# Fitting a helical minibinder to a LuxR family regulator

A surface that mixes charged side chains, exposed backbone and nonpolar patches poses a problem of chemical matching. Covering nonpolar groups is generally favorable, but each polar group that loses its water needs a new partner, and every side chain must fit the space available. Here the surface belongs to a LuxR family transcriptional regulator from Bacillales, and the binder is an 82-residue protein of three helices.

Target sequence: MAMHLSEKEKEVAILVAQGMKDIEIAQRLFISRRRVGEIIFSIKVKWEIISRVQIGILACHLGWVCPPVDALYDEVRQHKRGLTYA

Starting binder: SEEERAELRRRIIAAYAYQYSNVVENLEEESDEELARRFRREARDAWRALNALLREQGLPPISYRRLERLAKRIARELRRAQ

Predicted starting complex, target first:
Amino acid sequence: MAMHLSEKEKEVAILVAQGMKDIEIAQRLFISRRRVGEIIFSIKVKWEIISRVQIGILACHLGWVCPPVDALYDEVRQHKRGLTYA
Amino acid sequence: SEEERAELRRRIIAAYAYQYSNVVENLEEESDEELARRFRREARDAWRALNALLREQGLPPISYRRLERLAKRIARELRRAQ
């Protein structure tokens, strides 16, 4: 992670990490959905990642915001047992 | 240990599935065909990124179908919590 994000990019990254949809981010920040997509692309370029999913992972690593992974972790574990995956 | 590796795998998958559920919701609600194509690509990229990380850690991959099913269940649970 060599590139700093702008303040707007950091705001978008945090909202993505919290699970907001693009239209919700656009409404929250008073910008267009197209602008949200451009900002997300810029974050991906600066952080050298290919997927917006990685934005949430990295934002948590940086200490900005972490989703409730422990609660989802328990759901993932219990769900796998119930589905009998190989 | 084997137990520590299995738990690491589950945590990595949980983190990705949480974020993947947002891609699923964006796709299901999108009426613009160009944006829908972009979210379908994002879903594949997310799955590839997850398995690349699992491989780097020496952990078994997850199929696209299983990740999708898990993400859809997570999306439903998050909507119920709201």

All structures and binding changes are computed rather than measured, reflecting how a structure prediction model rates each variant's interface. Each round makes its substitutions in the best design so far and is compared with it.

## Helix 2 and the target surface around Val53

Round 1 puts glutamine in place of Glu42, on the binder's helix 2, and predicted binding is weaker. The glutamate forms a salt bridge with target Lys44, hydrogen-bonds to target Ser51 and the backbone of target Arg52, and rests against that arginine. Glutamine has nearly the same shape but no charge, and the model cannot place this variant with confidence. The likely inference is that the site needs the carboxylate itself.

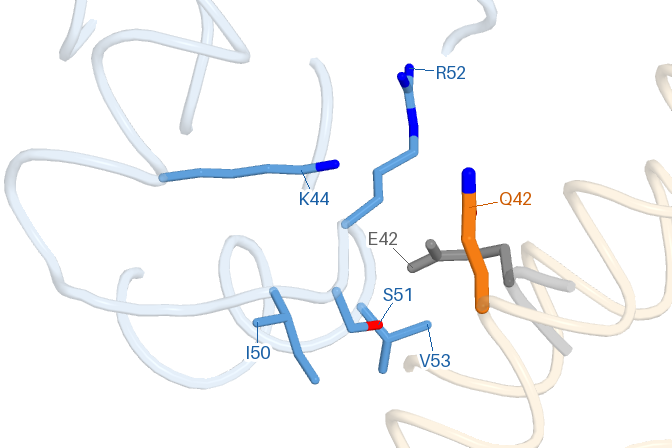
Glutamine (orange) in place of binder Glu42 (gray), with target Lys44, Ser51 and Arg52 among the residues in blue. These views use one predicted model apiece and draw its polar contacts as dashes; the text follows the consensus of the predictions, so the two can differ.

With tryptophan in place of Glu42, in round 2, predicted affinity decreases. A large, neutral indole can neither pair with the charge of target Lys44 nor accept hydrogen bonds as glutamate does. No reliable complex emerges, so any added penalty from its bulk is conjecture.

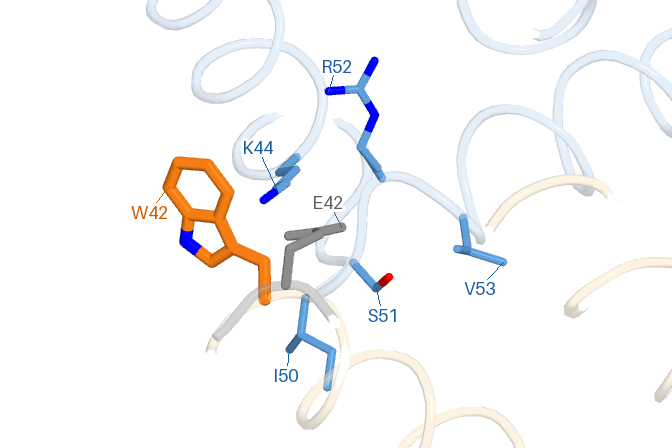
Tryptophan in place of binder Glu42, laid onto the earlier design's pose near target Lys44, Ser51 and Arg52.

Round 3 combines glutamate in place of Tyr16, on helix 1, with glycine in place of Ala46, on helix 2, and the pair is expected to reduce affinity. Both original residues lie against target Val53, and the tyrosine also reaches target Ile57. Glutamate brings charge to this nonpolar patch, while glycine removes a methyl group and tends to loosen a helix. Either could explain why the variant's placement becomes uncertain.

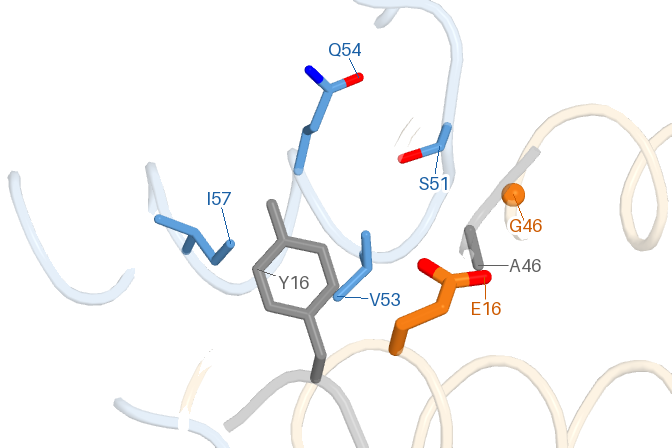
Glutamate in place of binder Tyr16 and glycine in place of binder Ala46, near target Val53, Gln54 and Ile57.

Valine in place of Ala46, in round 4, makes the design less likely to bind, by the model. Alanine's methyl group meets target Val53, whereas the valine variant has no dependable pose. Valine is also nonpolar, so the trouble may be its larger, branched shape or its poorer fit to a helix.

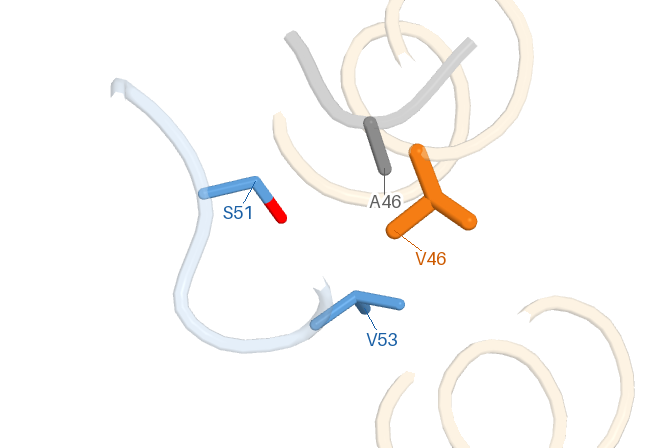
Valine in place of binder Ala46, beside target Ser51 and Val53.

## Outlying positions and the acidic residues of helix 2

Round 5 places methionine in place of Arg9, on helix 1, and predicted affinity is essentially unchanged. Neither side chain keeps a steady contact with the target. The binder does shift: its Leu35 settles against target Arg33 and its Asp45 against target Ser51, while its Arg11 loses a salt bridge to target Asp70. With no net benefit, the methionine is not kept.

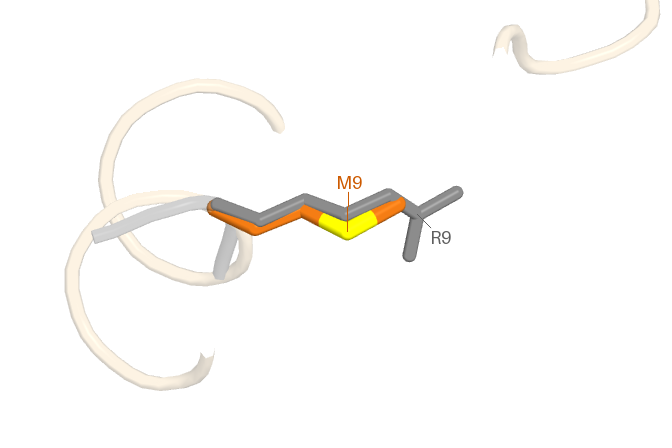
Methionine in place of binder Arg9, with the old binder laid onto the new pose and no target residue near enough to draw.

In round 6, isoleucine in place of Glu42 and phenylalanine in place of Arg69 give weaker predicted binding. Binder Arg69, on helix 3, has no lasting target contact to lose, but isoleucine cannot reproduce the glutamate's bonds to target Lys44, Ser51 and Arg52. The model finds no convincing arrangement. Position 42 is the likelier cause, although this round does not separate the two.

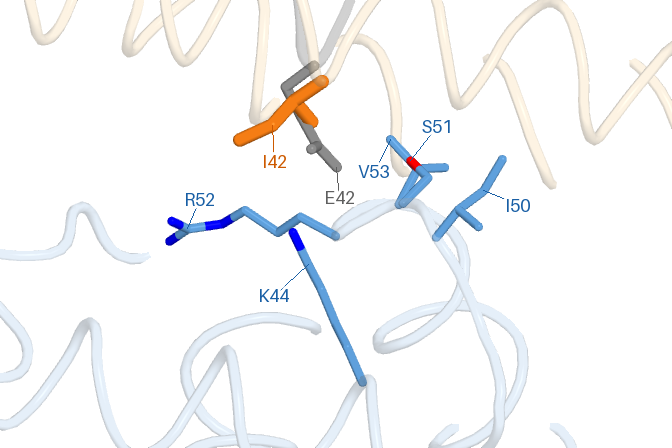
Isoleucine in place of binder Glu42, near target Lys44, Ser51 and Arg52.

Round 7 pairs aspartate in place of Glu30 with proline in place of Glu42, and predicted affinity decreases. Binder Glu30 sits in a loop and has no steady partner at this stage. Proline removes the carboxylate facing target Lys44 and, lacking a backbone amide hydrogen, may also distort helix 2. This is a plausible account only, since the modelled complex is unreliable and two residues change.

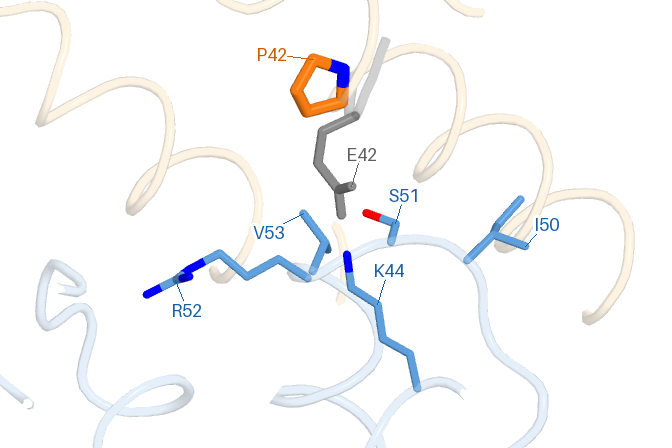
Proline in place of binder Glu42, near target Lys44, Ser51 and Arg52.

Leucine in place of Glu7 and serine in place of Asp45, in round 8, are together expected to reduce affinity. Binder Glu7, on helix 1, has no regular target contact here, and binder Asp45, on helix 2, only grazes target Ile50 and Ser51. These contacts do not explain why the model can no longer settle on a pose. The starting binder remains the best design so far.

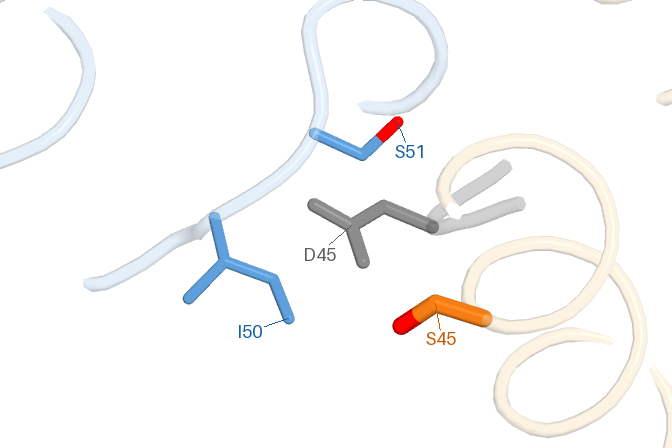
Serine in place of binder Asp45, beside target Ile50 and Ser51.

## The contact faces of helices 1 and 2

Round 9 puts glutamine in place of Asn26, toward the end of helix 1, and predicted binding is much stronger. Asparagine rests against target Lys21. Glutamine keeps that contact and adds a hydrogen bond to the backbone of target Asp22, presumably because its extra methylene brings the same amide group within reach. The gain comes even though binder Arg10 now lies near the similarly charged target Arg77. Gln26 is carried forward.

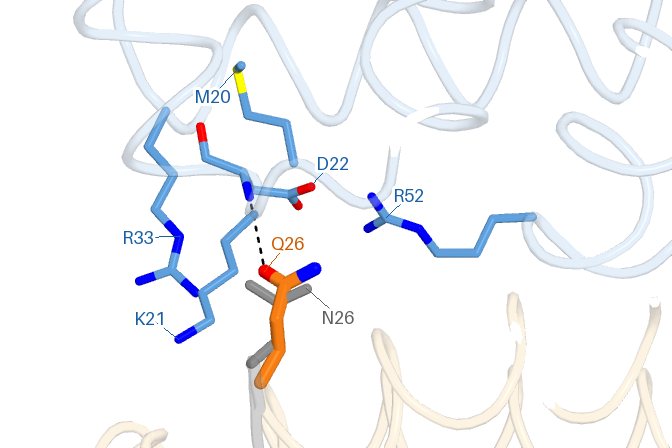
Glutamine in place of binder Asn26, near target Met20, Lys21 and Asp22.

With tryptophan in place of Ala46, in round 10, predicted affinity decreases sharply. The largest side chain now occupies a position where a methyl group meets target Val53, and no trustworthy complex results. Taken with the valine variant, this suggests that helix 2 runs too close to the target to admit more bulk here.

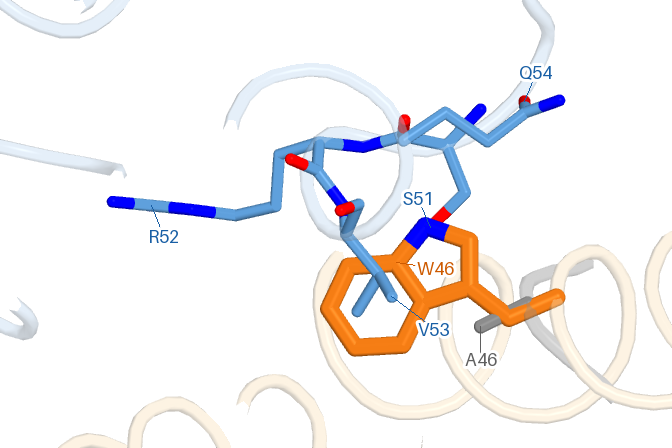
Tryptophan in place of binder Ala46, laid onto the earlier design's pose near target Val53 and Gln54.

Round 11 introduces glutamate in place of Leu35 and tryptophan in place of Asp45, both on helix 2, and the design is far less likely to bind, by the model. The glutamate turns a faint contact with target Arg33 into a salt bridge, and the tryptophan lies against target Ile50, as the aspartate does in the best design so far. Binder Arg73 gains a hydrogen bond to target His79, while binder Glu42 loses its packing against target Ser51. A disturbance around that glutamate might contribute, but the contacts do not clearly account for so large a loss. New bonds in a model are no guarantee of a better prediction.

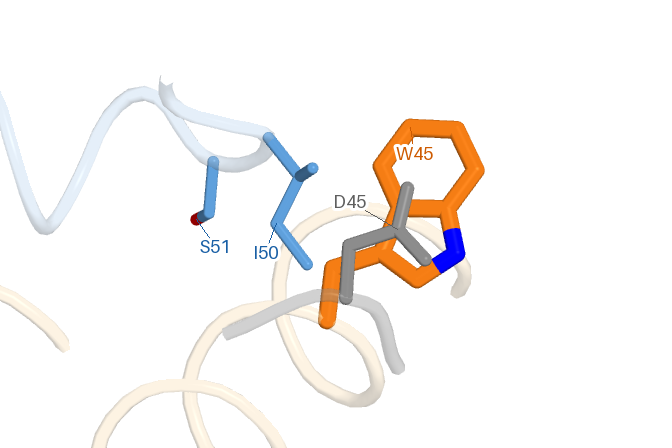
Tryptophan in place of binder Asp45, beside target Ile50 and Ser51.

Serine in place of Gln19, on helix 1 in round 12, is expected to reduce affinity greatly. The glutamine hydrogen-bonds to the backbone of target Ala17 and lies across target Val53 and Gly56. Serine is polar too, but probably too short to fill this space, and the binder's position becomes uncertain.

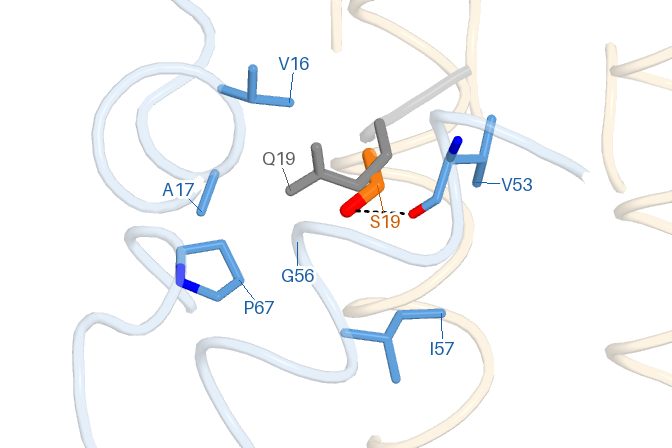
Serine in place of binder Gln19, near target Ala17, Val53 and Gly56.

Round 13 combines leucine in place of Tyr20, on helix 1, with asparagine in place of Asp45, and predicted affinity increases. Tyrosine only brushes target Val53, whereas leucine packs against it, matching one aliphatic group with another. Asparagine keeps the contact with target Ile50, adds one with target Ser51, and hydrogen-bonds to the Ile50 backbone, plausibly because an amide can donate a hydrogen bond where a carboxylate cannot. Elsewhere, binder Arg11 loses its salt bridge with target Asp70, and binder Tyr18 leaves target Val69. This round cannot divide the credit, and both substitutions are carried forward.

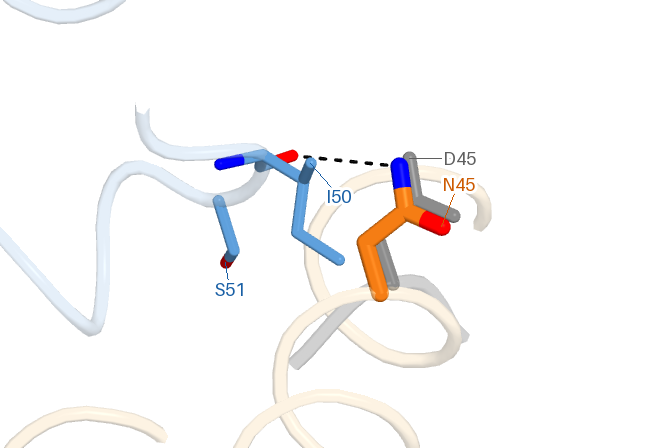
Asparagine in place of binder Asp45, beside target Ile50 and Ser51.

## The loop and the middle of helix 1

In round 14, glutamine in place of Glu30 leaves predicted binding about the same. In the best design so far, this loop glutamate forms a salt bridge with target Arg33, which glutamine scarcely reaches. The bridge seems to be worth little, perhaps because water competes well for charges on a loop. The same chemical substitution thus has quite different effects at binder positions 30 and 42. Glu30 stays.

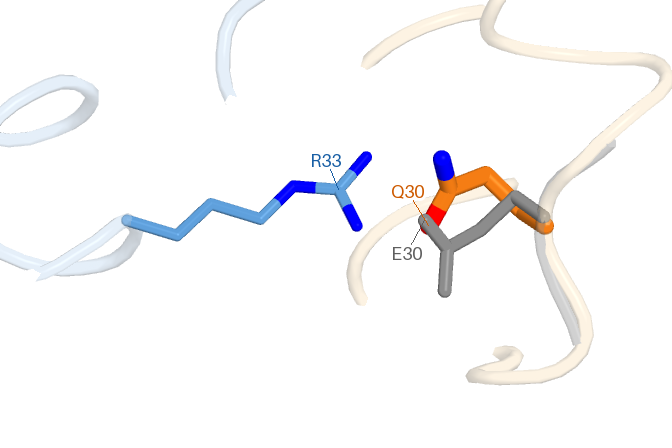
Glutamine in place of binder Glu30, beside target Arg33.

Round 15 puts asparagine in place of Tyr18, with no appreciable change in predicted affinity. The tyrosine lies against target Pro67 and Leu72, while the smaller asparagine touches target Val69 instead. The ring appears dispensable, but replacing it brings no advantage, so it is retained.

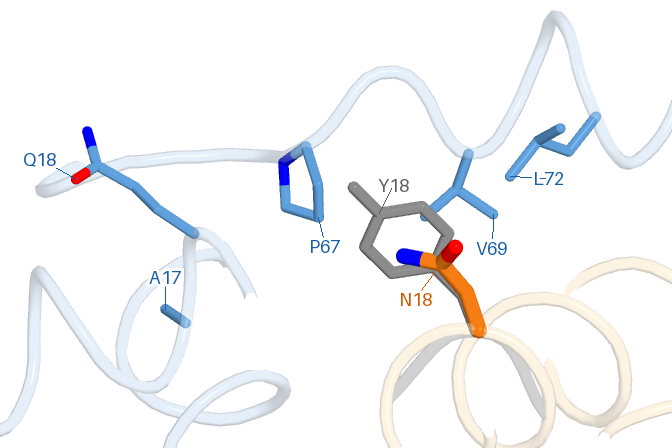
Asparagine in place of binder Tyr18, near target Pro67, Val69 and Leu72.

With phenylalanine in place of both Tyr16 and Gln19, in round 16, the design is about as likely to bind as before, by the model. Binder Phe16 keeps the contacts with target Val53 and Ile57, suggesting that the ring matters more than the hydroxyl. Binder Phe19 gives up the backbone hydrogen bond but spreads over target Ala17, Val53, Gly56, Ile57 and Pro67. Broader packing may compensate in a way that serine cannot, although the two substitutions could also offset each other. Neither is kept.

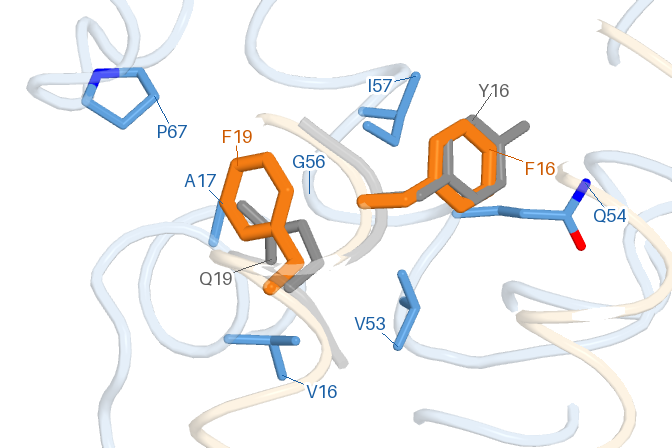
Phenylalanine in place of binder Tyr16 and Gln19, near target Ala17, Val53, Ile57 and Pro67.

## Contacts at target Ile50 and Leu72

Glycine in place of Asn45, in round 17, is expected to leave affinity much as it is. The hydrogen bond to the backbone of target Ile50 disappears, and only a light touch on target Ile50 and Ser51 remains. Binder Arg11 regains its salt bridge with target Asp70, while binder Arg73 stops packing against target His79. The result hints that Leu20 supplies much of the gain in round 13, though the restored bridge could mask a loss. Asn45 stays.

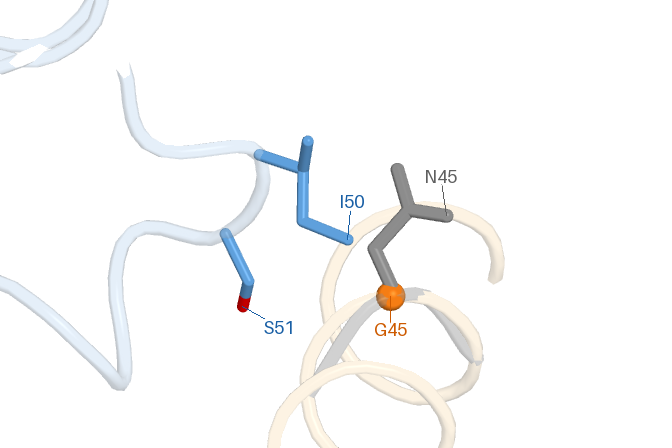
Glycine in place of binder Asn45, beside target Ile50 and Ser51.

Round 18 puts valine in place of Ile74, on helix 3, and predicted affinity holds steady. Isoleucine rests on target Leu72, which the shorter valine hardly meets. Binder Glu7 also loses its hydrogen bond and packing with target Tyr73, and binder Leu70 parts from target Val76. These contacts seem to contribute little, and the substitution is not adopted.

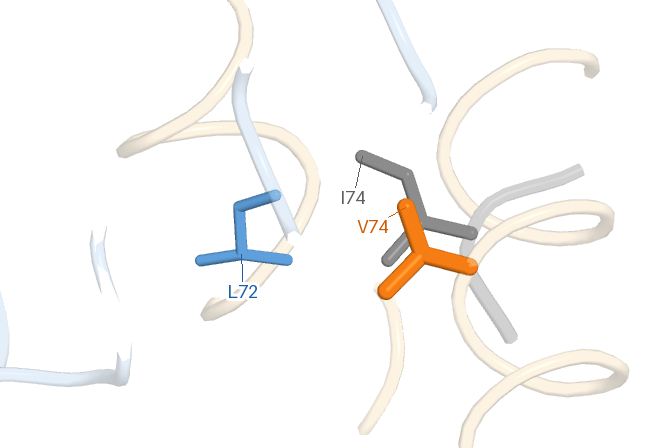
Valine in place of binder Ile74, beside target Leu72.

## The whole interface

The best design overall comes from round 13, with leucine in place of Tyr20, glutamine in place of Asn26 and asparagine in place of Asp45. Its interface is modelled with confidence, and its predicted binding is much stronger than that of the starting binder.

Final binder: SEEERAELRRRIIAAYAYQLSNVVEQLEEESDEELARRFRREARNAWRALNALLREQGLPPISYRRLERLAKRIARELRRAQ

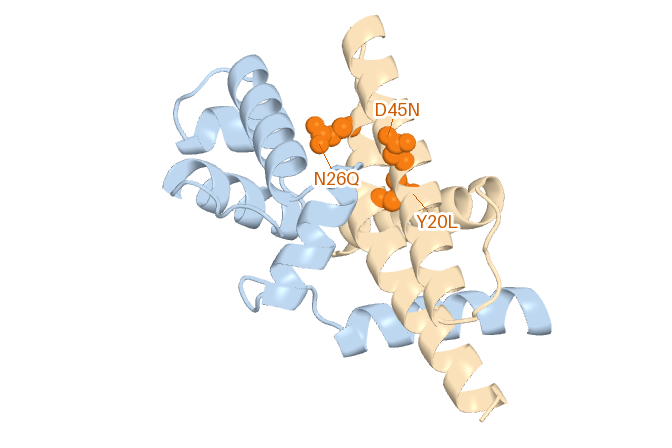
The whole final complex, with the target in pale blue, the binder in pale orange and the side chains that differ from the start as orange spheres.

The predictions favor a binder with well-placed polar side chains around a closely fitted nonpolar patch. They favor glutamate at binder position 42, facing target Lys44, Ser51 and the Arg52 backbone, and glutamine at position 26, long enough to reach the backbone of target Asp22. Around target Val53, they favor a small alanine at binder position 46 and a side chain of substantial size at 19, either glutamine or apparently phenylalanine. An aromatic ring at 16 and leucine at 20 also suit this patch, though that evidence comes from paired substitutions.

Binder positions 9, 18, 30 and 74 tolerate the single substitutions tried, and position 45 accepts asparagine or glycine. The predictions argue against replacing the carboxylate at 42, enlarging 46 or shortening 19 to serine and, less certainly, against placing a charge at 16 or a bulky ring at 45.